Biochemist: The target is an SMI1/KNR4 family protein from Pseudomonadota: MRRYHSHLGRDIVLTGGSARDLAPGQFGVLAIDGGAGGWSVVHKGPDGEVVELNNEMHFELPEEALGFVKELIGLMASEDPAA

The starting antibody Fv, numbered sequentially along each chain, is: VH: QVQLVQSGAEVKKPGSSVKVSCKASGGSLDRYVAGWVRQAPGQGLEWVGSVIPRLNNTNYARKFQGRVTITADKSSNIAYMELTSLRFEDTAVYYCARIKIAYSSSSSSGYYTESVVWGQGTTVTVSS VL: QSALTQPPSASGSPGQSVTISCTGTYNDVEFGDSVSWYQQHAGKVPKLMIFEFSKRASGVPDRFSGSKSGNTASLTVSGLQAEDEADYYCSSFDILRLKSVFGGGTKLTVL

Modelled complex:
Amino acid sequence: MRRYHSHLGRDIVLTGGSARDLAPGQFGVLAIDGGAGGWSVVHKGPDGEVVELNNEMHFELPEEALGFVKELIGLMASEDPAA
Amino acid sequence: QVQLVQSGAEVKKPGSSVKVSCKASGGSLDRYVAGWVRQAPGQGLEWVGSVIPRLNNTNYARKFQGRVTITADKSSNIAYMELTSLRFEDTAVYYCARIKIAYSSSSSSGYYTESVVWGQGTTVTVSS
Amino acid sequence: QSALTQPPSASGSPGQSVTISCTGTYNDVEFGDSVSWYQQHAGKVPKLMIFEFSKRASGVPDRFSGSKSGNTASLTVSGLQAEDEADYYCSSFDILRLKSVFGGGTKLTVL
């Protein structure tokens, strides 16, 4: 089952499947062994290359993984204040 | 407008440790990459490691793995680099940098460094 | 040896153009997300000049330009001035892996 999230204009796919469920440019939160092995975070670039984030370490809970991706998106979407 | 102010110069003996601080003012470190780059006398720039304070996500250059620890204290807006088991060849100026990362949808490539603010550098001298 | 290869020196006369190359040692693996160029005058902190291969940082004169062709990024300084005499470093930063590398640097001399 896939669930789609949008954060600051970027798509995050929560899936029990693989990175093949991601379109180019999307972030993924992937269940390992249905979640028993934890949750990995990945990005599929515009060129289709998949990179595992968080130094390839997994999260125990899907909301932790989703939180990590949302914070990373926020870091990259932030504009410097008119400063 | 943001400034990075580093702790003062240090003279250390081989085998000891040093902890360099980098405080941001006029802006925060929280949603940026805090990077550490060193430069030995007469040599080029060398990446030591980086942290994203908000994510508590770190990585280090292979040659420093096991001897370096990079941390950040979001509440005080300070990043730290600690280097242990100091050697003569660790004599260098150590810079901290606040790195803004951005994403571009107008190209096929994606992510890039958009701006960098440098600290003034901290000279660490390892001497007997 | 650095994974990004730069010539150790370059030179030109005032008004001329000089191009500094930055070549990945093992195909494109060393270019991470993008290439940046830094200028460092003697005794000063480095300054970001070019990012994302070809975009000028704020306040950088348009006589500084960057480009990419294959496994080589290039920094071109046109209308060379005495103040352009400095060391220049290319750098690649893989933000998703939080991993960076610098080229060995190029000393630019204005004759």
């Amino acid at each position: 089952m896939r669930r789609y999230h949008s954060h600051l204009g970027r798509d995050i796919v929560l899936t029990g499947g693989s990175a093949r469920d991601l379109a180019p440019g999307q972030f993924g939160v992937l269940a390992i062994d249905g979640g028993a092995g934890g949750w990995s975070v990945v990005h599929k670039g515009p060129d289709g290359e998949v990179v595992e984030l968080n130094n390839e370490m997994h999260f125990e809970l899907p909301e932790e993984a989703l939180g990590f991706v949302k914070e990373l998106i926020g870091l990259m979407a932030s504009e410097d204040p008119a400063a | 407008q943001v400034q990075l102010v580093q702790s003062g110069a240090e003279v250390k003996k081989p085998g000891s440790s040093v902890k360099v601080s980098c405080k941001a003012s006029g802006g925060s470190l929280d949603r940026y990459v805090a990077g550490w780059v060193r430069q030995a006398p007469g040599q080029g720039l060398e990446w030591v490691g980086s942290v994203i304070p908000r994510l508590n996500n770190t990585n280090y250059a292979r040659k420093f793995q096991g001897r370096v620890t990079i941390t950040a204290d979001k509440s005080s807006n300070i990043a730290y680099m600690e280097l242990t088991s100091l050697r003569f060849e660790d004599t260098a100026v150590y810079y901290c940098a606040r790195i803004k990362i951005a994403y571009s949808s107008s190209s096929s490539s994606g992510y890039y460094t958009e701006s960098v603010v440098w600290g003034q550098g901290t000279t660490v001298t390892v001497s007997s | 040896q650095s994974a990004l290869t730069q010539p150790p020196s370059a030179s030109g006369s005032p008004g001329q153009s000089v191009t500094i190359s930055c070549t990945g040692t093992y195909n494109d693996v060393e270019f991470g997300d993008s290439v940046s160029w830094y200028q460092q005058h003697a005794g000063k902190v480095p300054k970001l000049m070019i990012f994302e291969f070809s975009k000028r940082a704020s306040g950088v004169p348009d006589r500084f330009s960057g480009s990419k062709s294959g496994n080589t990024a290039s920094l071109t300084v046109s209308g060379l001035q005495a103040e352009d005499e400095a060391d220049y470093y290319c750098s690649s930063f893989d933000i998703l892996r939080l991993k960076s590398v610098f080229g060995g640097g190029t000393k630019l001399t204005v004759l």

Structural biologist: All structures and outcomes here come from computation, with none measured by experiment.

Biochemist: The first variant is VH Leu55→Asn/Ile101→Tyr. Is it affinity-enhancing, affinity-reducing or affinity-neutral?

Structural biologist: Leu55, in CDR-H2, rests against the target's helical Phe68, Glu71 and Leu72, and Ile101, in CDR-H3, against its Leu75 and Met76. The pair is predicted to be strongly affinity-reducing. No reliable pose emerges. Both swaps may disturb hydrophobic packing, but their effects can't be separated.

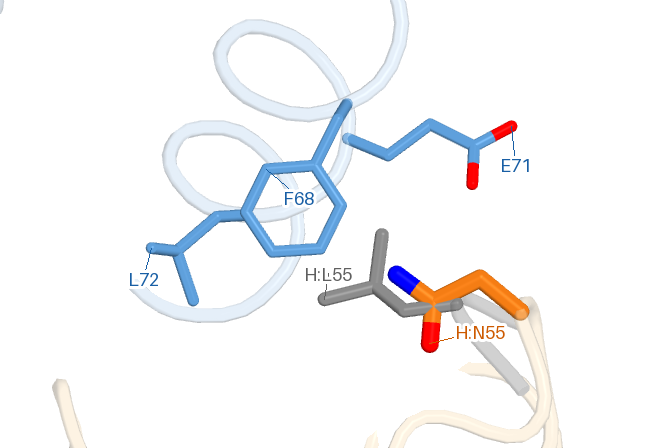
VH Leu55→Asn, with the old side chain gray, the new one orange, and target Phe68, Glu71 and Leu72 blue. In every panel, a dashed line is a polar contact in that particular model; the text goes by what most predictions agree on, which may be fewer bonds.

Biochemist: Would dropping VH Arg31→Trp/Leu55→Glu mean missing a better binder?

Structural biologist: Arg31, in CDR-H1, only grazes target Glu71, Gly74 and Leu75, along the helix that Leu55 meets. No, drop it; predicted binding declines sharply. The placement is too uncertain to assign contacts. A charge on a hydrophobic patch could be responsible, as could the bulky tryptophan.

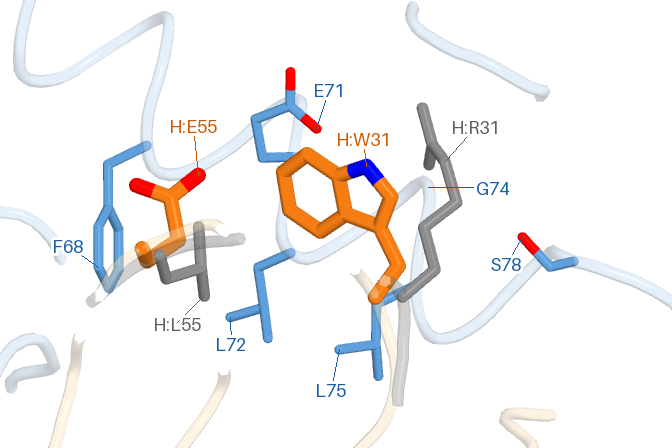
VH Arg31→Trp/Leu55→Glu laid onto the earlier pose, with target Phe68, Glu71, Leu72, Gly74 and Leu75.

Biochemist: Would VH Leu55→Phe alone count as affinity-maturing?

Structural biologist: It replaces the leucine lying on target Phe68, Glu71 and Leu72. No, it severely erodes predicted affinity. There is no dependable pose, but hydrophobicity alone seems insufficient, and the ring may be too large.

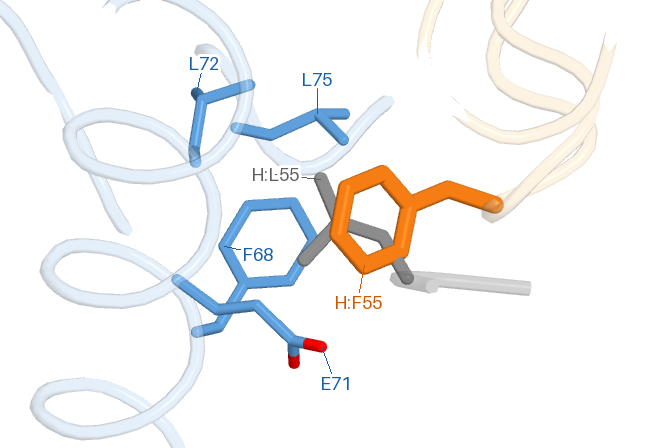
VH Leu55→Phe, with target Phe68, Glu71, Leu72 and Leu75.

Biochemist: Does VH Leu55→Ile raise binding?

Structural biologist: The same helix contacts are at stake. It doesn't; it lowers predicted binding. Again the pose is uncertain. Isoleucine matches leucine in size but branches nearer the backbone, which suggests that shape matters here.

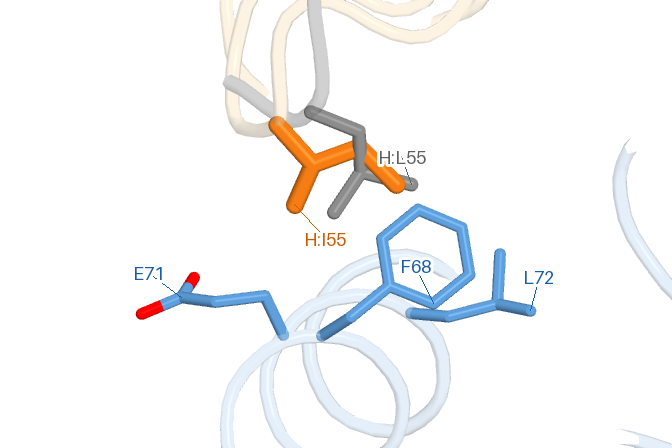
VH Leu55→Ile, with target Phe68, Glu71 and Leu72.

Biochemist: Would VH Leu55→Asp compromise the hold on the target?

Structural biologist: The leucine touches the target's acidic Glu71 as well as its Phe68 and Leu72. Yes, the modelled hold weakens greatly. No trustworthy pose remains, but a short carboxylate would plausibly sacrifice packing and repel that glutamate.

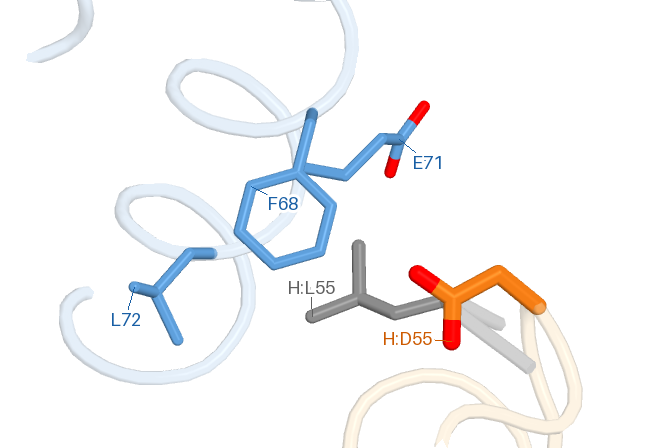
VH Leu55→Asp laid onto the earlier pose, with target Phe68, Glu71 and Leu72.

Biochemist: Any binding benefit from VH Arg54→Thr?

Structural biologist: This CDR-H2 arginine lies against target Glu71 and forms a salt bridge with it. No benefit and no harm are predicted. Threonine hardly reaches the glutamate, so the bridge seems to add little, perhaps because water competes for both charges.

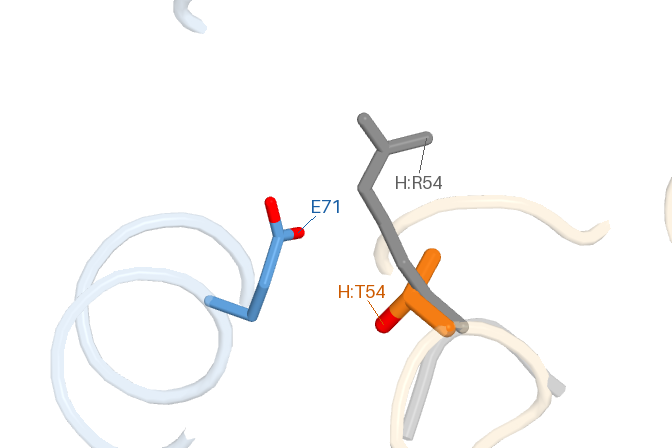
VH Arg54→Thr, with target Glu71.

Biochemist: How would you categorise VH Lys100→His/Ala102→Phe?

Structural biologist: In CDR-H3, Lys100 leans on target Asp80, and Ala102 brushes target Met76. The pair is computed to be affinity-neutral. Both new rings meet target Glu79, and VH Arg31 gains a hydrogen bond to the target's Gly74 backbone, while VH Ile101 leaves target Leu75. These changes may cancel out. The starting design remains the running best.

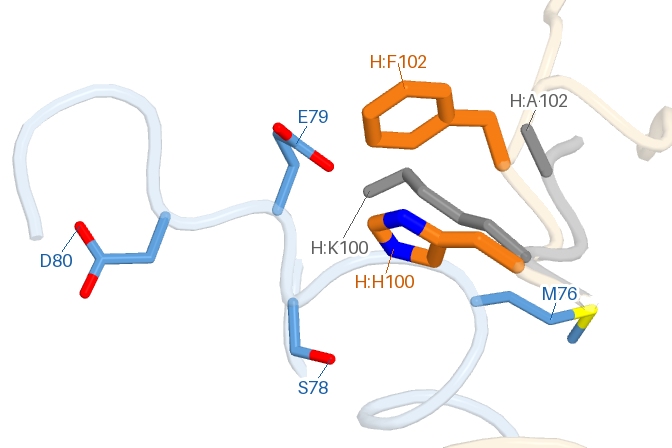
VH Lys100→His/Ala102→Phe, with target Met76, Ser78, Glu79 and Asp80.

Biochemist: If I leave VH Tyr103→Phe off the panel, do I miss a better binder?

Structural biologist: Tyr103, in CDR-H3, packs only against target Arg10. Yes, keep it; it is predicted to bind far better and becomes the running best. Phenylalanine retains that contact, adds target Phe27, Ile73, Met76 and Ala77, and forms a backbone-to-backbone hydrogen bond with Met76. Elsewhere, VH Arg31 bonds to the target's Gly74 backbone, and VH Ile101 loses target Leu75. Removing the hydroxyl probably lets the ring settle into a hydrophobic pocket where a polar group is costly to bury.

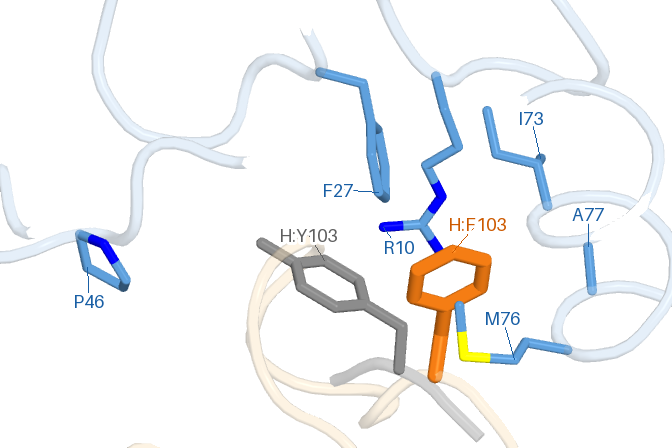
VH Tyr103→Phe, with target Arg10, Phe27, Ile73, Met76 and Ala77.

Biochemist: On that background, does VH Leu55→Gln mature affinity?

Structural biologist: The leucine still covers target Phe68, Glu71 and Leu72. No, predicted affinity falls steeply. Glutamine touches Phe68 and hydrogen-bonds to its backbone but loses Glu71 and Leu72, and VH Arg31 loses its bond to target Gly74. The new polar contact apparently can't replace leucine's fit.

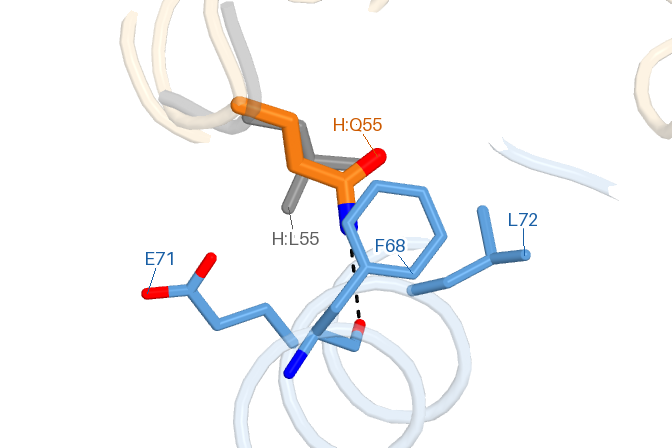
VH Leu55→Gln, with target Phe68, Glu71 and Leu72.

Biochemist: Say whether VH Ser109→Phe/VL Ala57→Pro raises binding.

Structural biologist: Ser109, in CDR-H3, touches target Pro46, while Ala57, in CDR-L2, has no consistent contact. It does, by prediction, and both swaps join the running best. Phe109 spreads over target Pro24, Gly25, Gly45 and Pro46. VL Pro57 makes no lasting contact, and VH Ile101 loses target Met76. Proline and glycine offer a good surface for a ring, so Phe109 is a plausible contributor, but neither swap is tested alone.

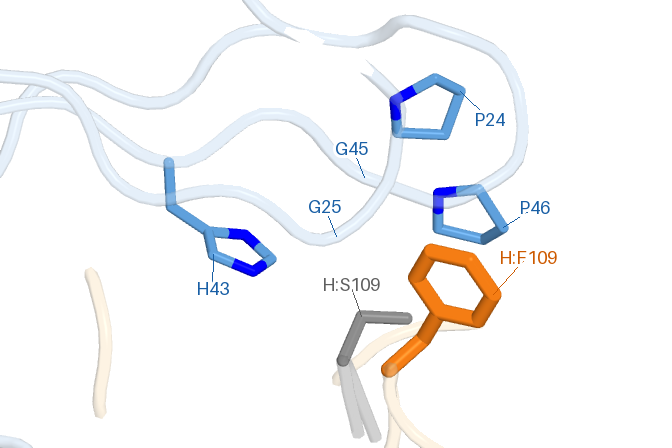
VH Ser109→Phe, with target Pro24, Gly25, Gly45 and Pro46.

Biochemist: Is VL Leu96→Tyr likely to compromise the hold?

Structural biologist: This CDR-L3 leucine sits against target His43, Val51 and Leu53. Unlikely; the hold is expected to tighten, making this the running best. Tyrosine keeps those contacts and also reaches target Phe27 and Leu72. The larger side chain seems to fill space between the target's strands and helix.

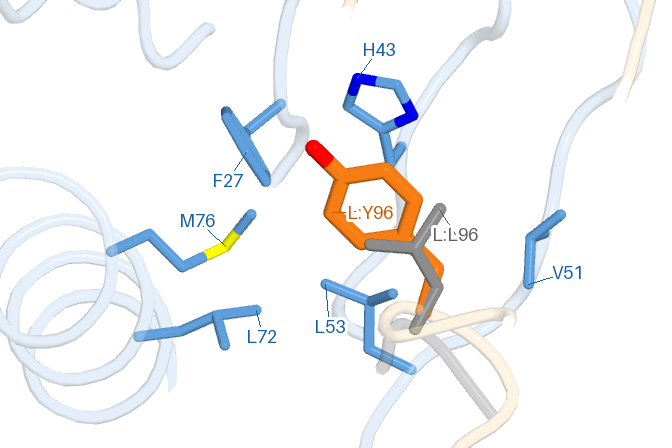
VL Leu96→Tyr, with target Phe27, His43, Val51, Leu53 and Leu72.

Biochemist: Does binding benefit from VH Ser107→Thr?

Structural biologist: Ser107, in CDR-H3, just skims target Arg10. The prediction shows neither benefit nor harm. Threonine finds no stable contact, so its extra methyl probably has nothing to pack against.

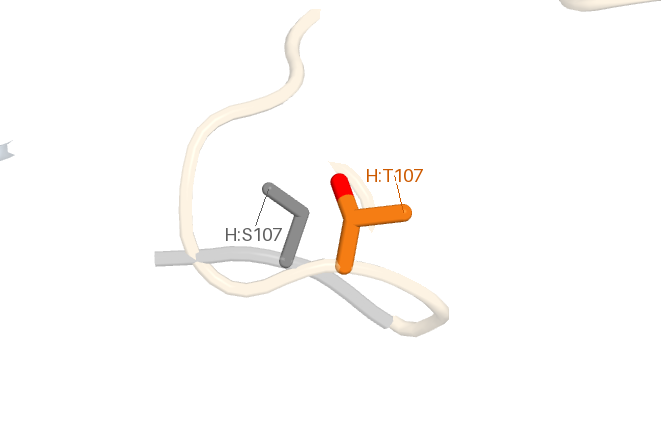
VH Ser107→Thr, with no target residue close enough to draw.

Biochemist: Which category fits VL Tyr96→Ser: enhancing, reducing or neutral?

Structural biologist: The tyrosine spans target Phe27, His43, Val51, Leu53 and Leu72. The swap is modelled as strongly affinity-reducing. Serine makes only a backbone-to-backbone hydrogen bond with target Asn55, and the pose shifts. VH Tyr32 and Asn59 gain bonds to target Glu79 and Asn55, respectively, while VH Arg54, Thr58 and Lys100 lose contacts. A large side chain here probably helps set the binder's orientation.

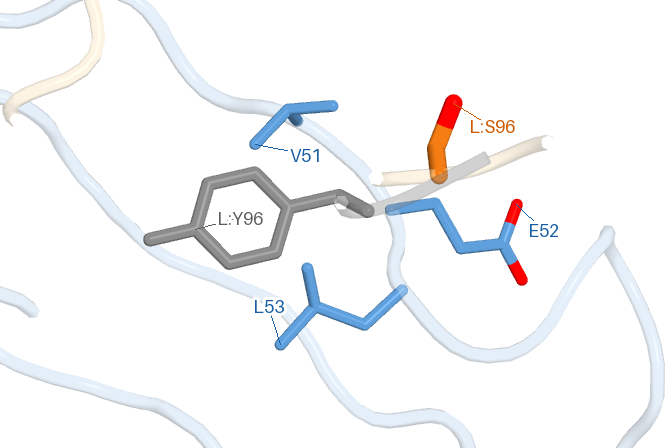
VL Tyr96→Ser, with the old binder laid onto the new pose, beside target Val51, Glu52 and Leu53.

Biochemist: Would skipping VH Ser107→Ala cost me a better binder?

Structural biologist: The serine has only its glancing contact with target Arg10. No, predicted binding is about the same. Alanine makes no persistent contact, VH Lys100 loses a hydrogen bond to the target's Ser78 backbone, and VH Phe103 loses target Ala77. The hydroxyl appears dispensable, though the running best keeps serine.

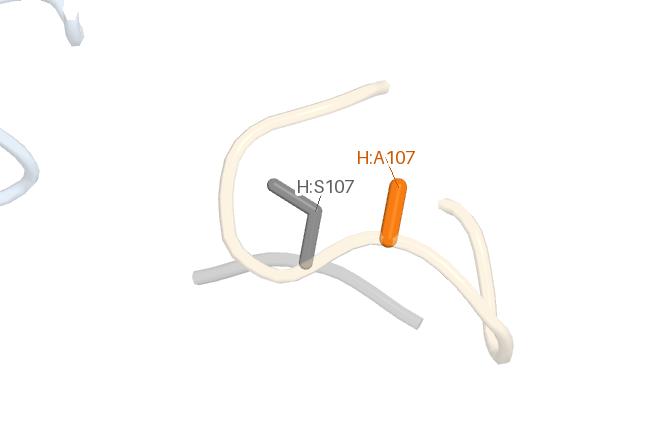
VH Ser107→Ala, with no target residue near enough to show.

Biochemist: Would VH Leu55→Ile/Phe103→Leu be considered affinity-maturing?

Structural biologist: Leu55 now contacts target Phe68, Glu71, Leu72 and Leu75, and Phe103 sits among target Arg10, Phe27, Ile73, Met76 and Ala77. No, it erodes predicted affinity. Ile55 loses Leu75, and Leu103 keeps only Arg10 and Met76, including the backbone bond. VH Ile101 gains target Met76 as VH Tyr111 loses it, and VL Ile95 gains target Leu72. Both swaps reduce packing at their own sites, so either could contribute.

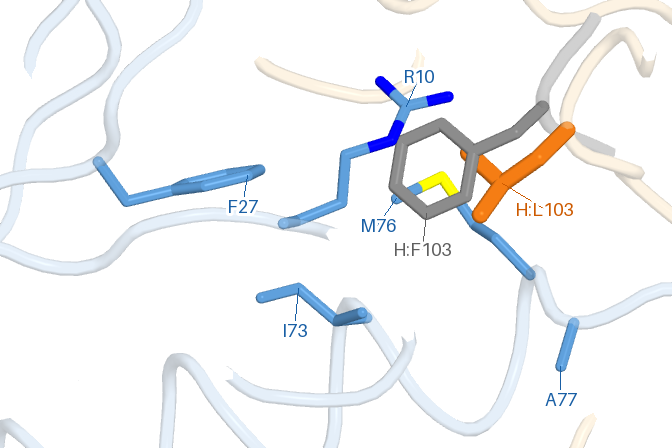
VH Phe103→Leu, with target Arg10, Phe27, Ile73, Met76 and Ala77.

Biochemist: Does VH Gly26→Leu raise binding?

Structural biologist: Gly26, in CDR-H1, has no regular contact with the target. It doesn't; predicted binding is flat. Leucine finds no lasting partner either, so the position probably lies too far from the target for added bulk to help.

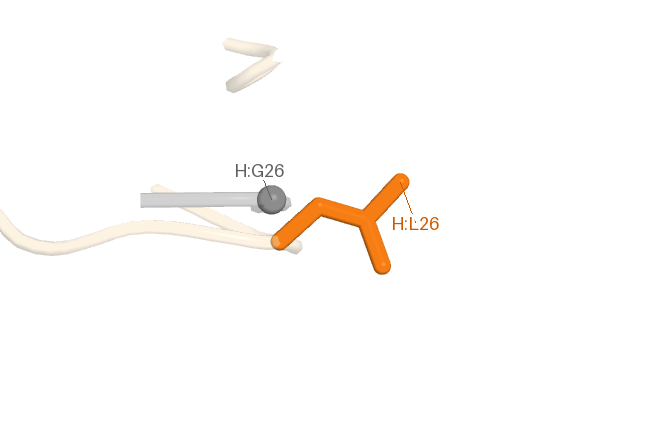
VH Gly26→Leu, with no target residue close enough to appear.

Biochemist: Would VH Phe103→Val by itself weaken the hold?

Structural biologist: The ring occupies the pocket formed by target Arg10, Phe27, Ile73, Met76 and Ala77. Yes, the computed hold weakens. Valine keeps only the packing and backbone bond with target Met76, and VH Glu114 comes close to the like-charged target Glu79. Valine is probably too short to fill the pocket.

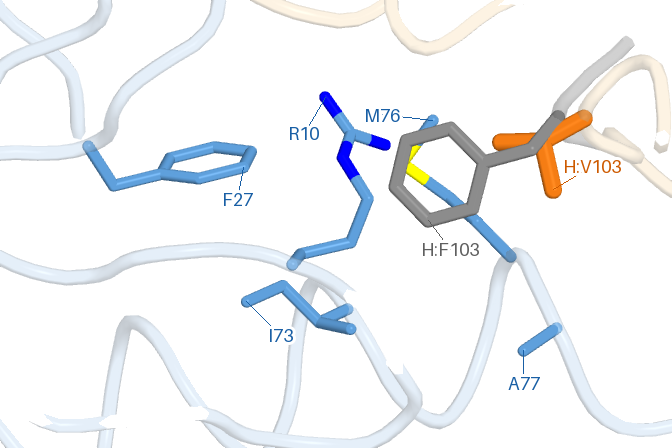
VH Phe103→Val, with target Arg10, Phe27, Ile73, Met76 and Ala77.

Biochemist: Any binding benefit from VH Phe103→Arg?

Structural biologist: The phenylalanine has mostly nonpolar neighbours, plus target Arg10. None; the swap is a predicted liability. Arginine keeps the backbone bond with target Met76 and adds a hydrogen bond to the target's Leu8 backbone, but the pocket packing disappears. VH Arg31 also loses target Gly74 and Leu75. A positive charge probably suits neither the pocket nor its neighbouring arginine.

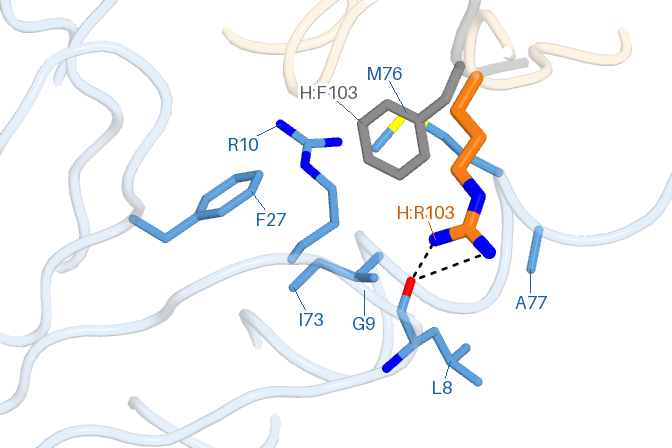
VH Phe103→Arg, with target Leu8, Arg10, Phe27, Ile73 and Met76.

Biochemist: Which design is best overall?

Structural biologist: The one with VH Tyr103→Phe/Ser109→Phe and VL Ala57→Pro/Leu96→Tyr. It is predicted to bind far better than the start, with a confidently modelled interface: VH: QVQLVQSGAEVKKPGSSVKVSCKASGGSLDRYVAGWVRQAPGQGLEWVGSVIPRLNNTNYARKFQGRVTITADKSSNIAYMELTSLRFEDTAVYYCARIKIAFSSSSSFGYYTESVVWGQGTTVTVSS VL: QSALTQPPSASGSPGQSVTISCTGTYNDVEFGDSVSWYQQHAGKVPKLMIFEFSKRPSGVPDRFSGSKSGNTASLTVSGLQAEDEADYYCSSFDIYRLKSVFGGGTKLTVL

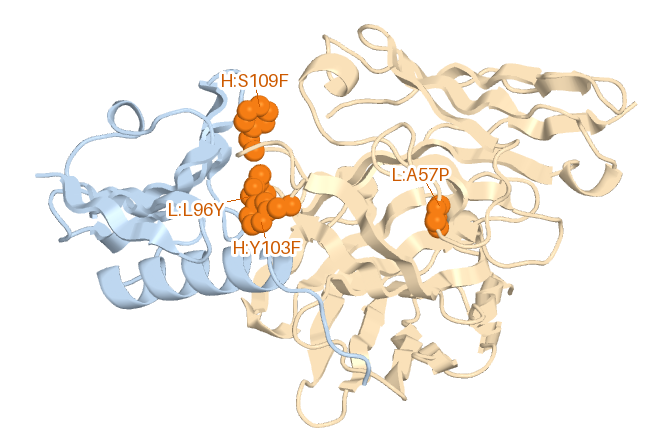
The final complex, with the target pale blue, the binder pale orange, and side chains that differ from the start as orange spheres.

Biochemist: What does this target want from a binder?

Structural biologist: The predictions favor closely fitted hydrophobic packing at three positions. VH 55 needs leucine against the target helix around Phe68 and Leu72. VH 103 does best with phenylalanine in the pocket lined by target Phe27, Ile73 and Met76. VL 96 prefers tyrosine, reaching from target His43 and Val51 across to Leu72. Phenylalanine at VH 109, over target Gly25 and Pro46, may help too, although its effect isn't separated from that of VL Pro57.

The swaps at VH 26, 54 and 107, and the pair at VH 100 and 102, make little predicted difference. The changes to avoid are polar, charged or differently shaped side chains at VH 55, a hydroxyl, a charge or a smaller side chain at VH 103, and a small polar residue at VL 96.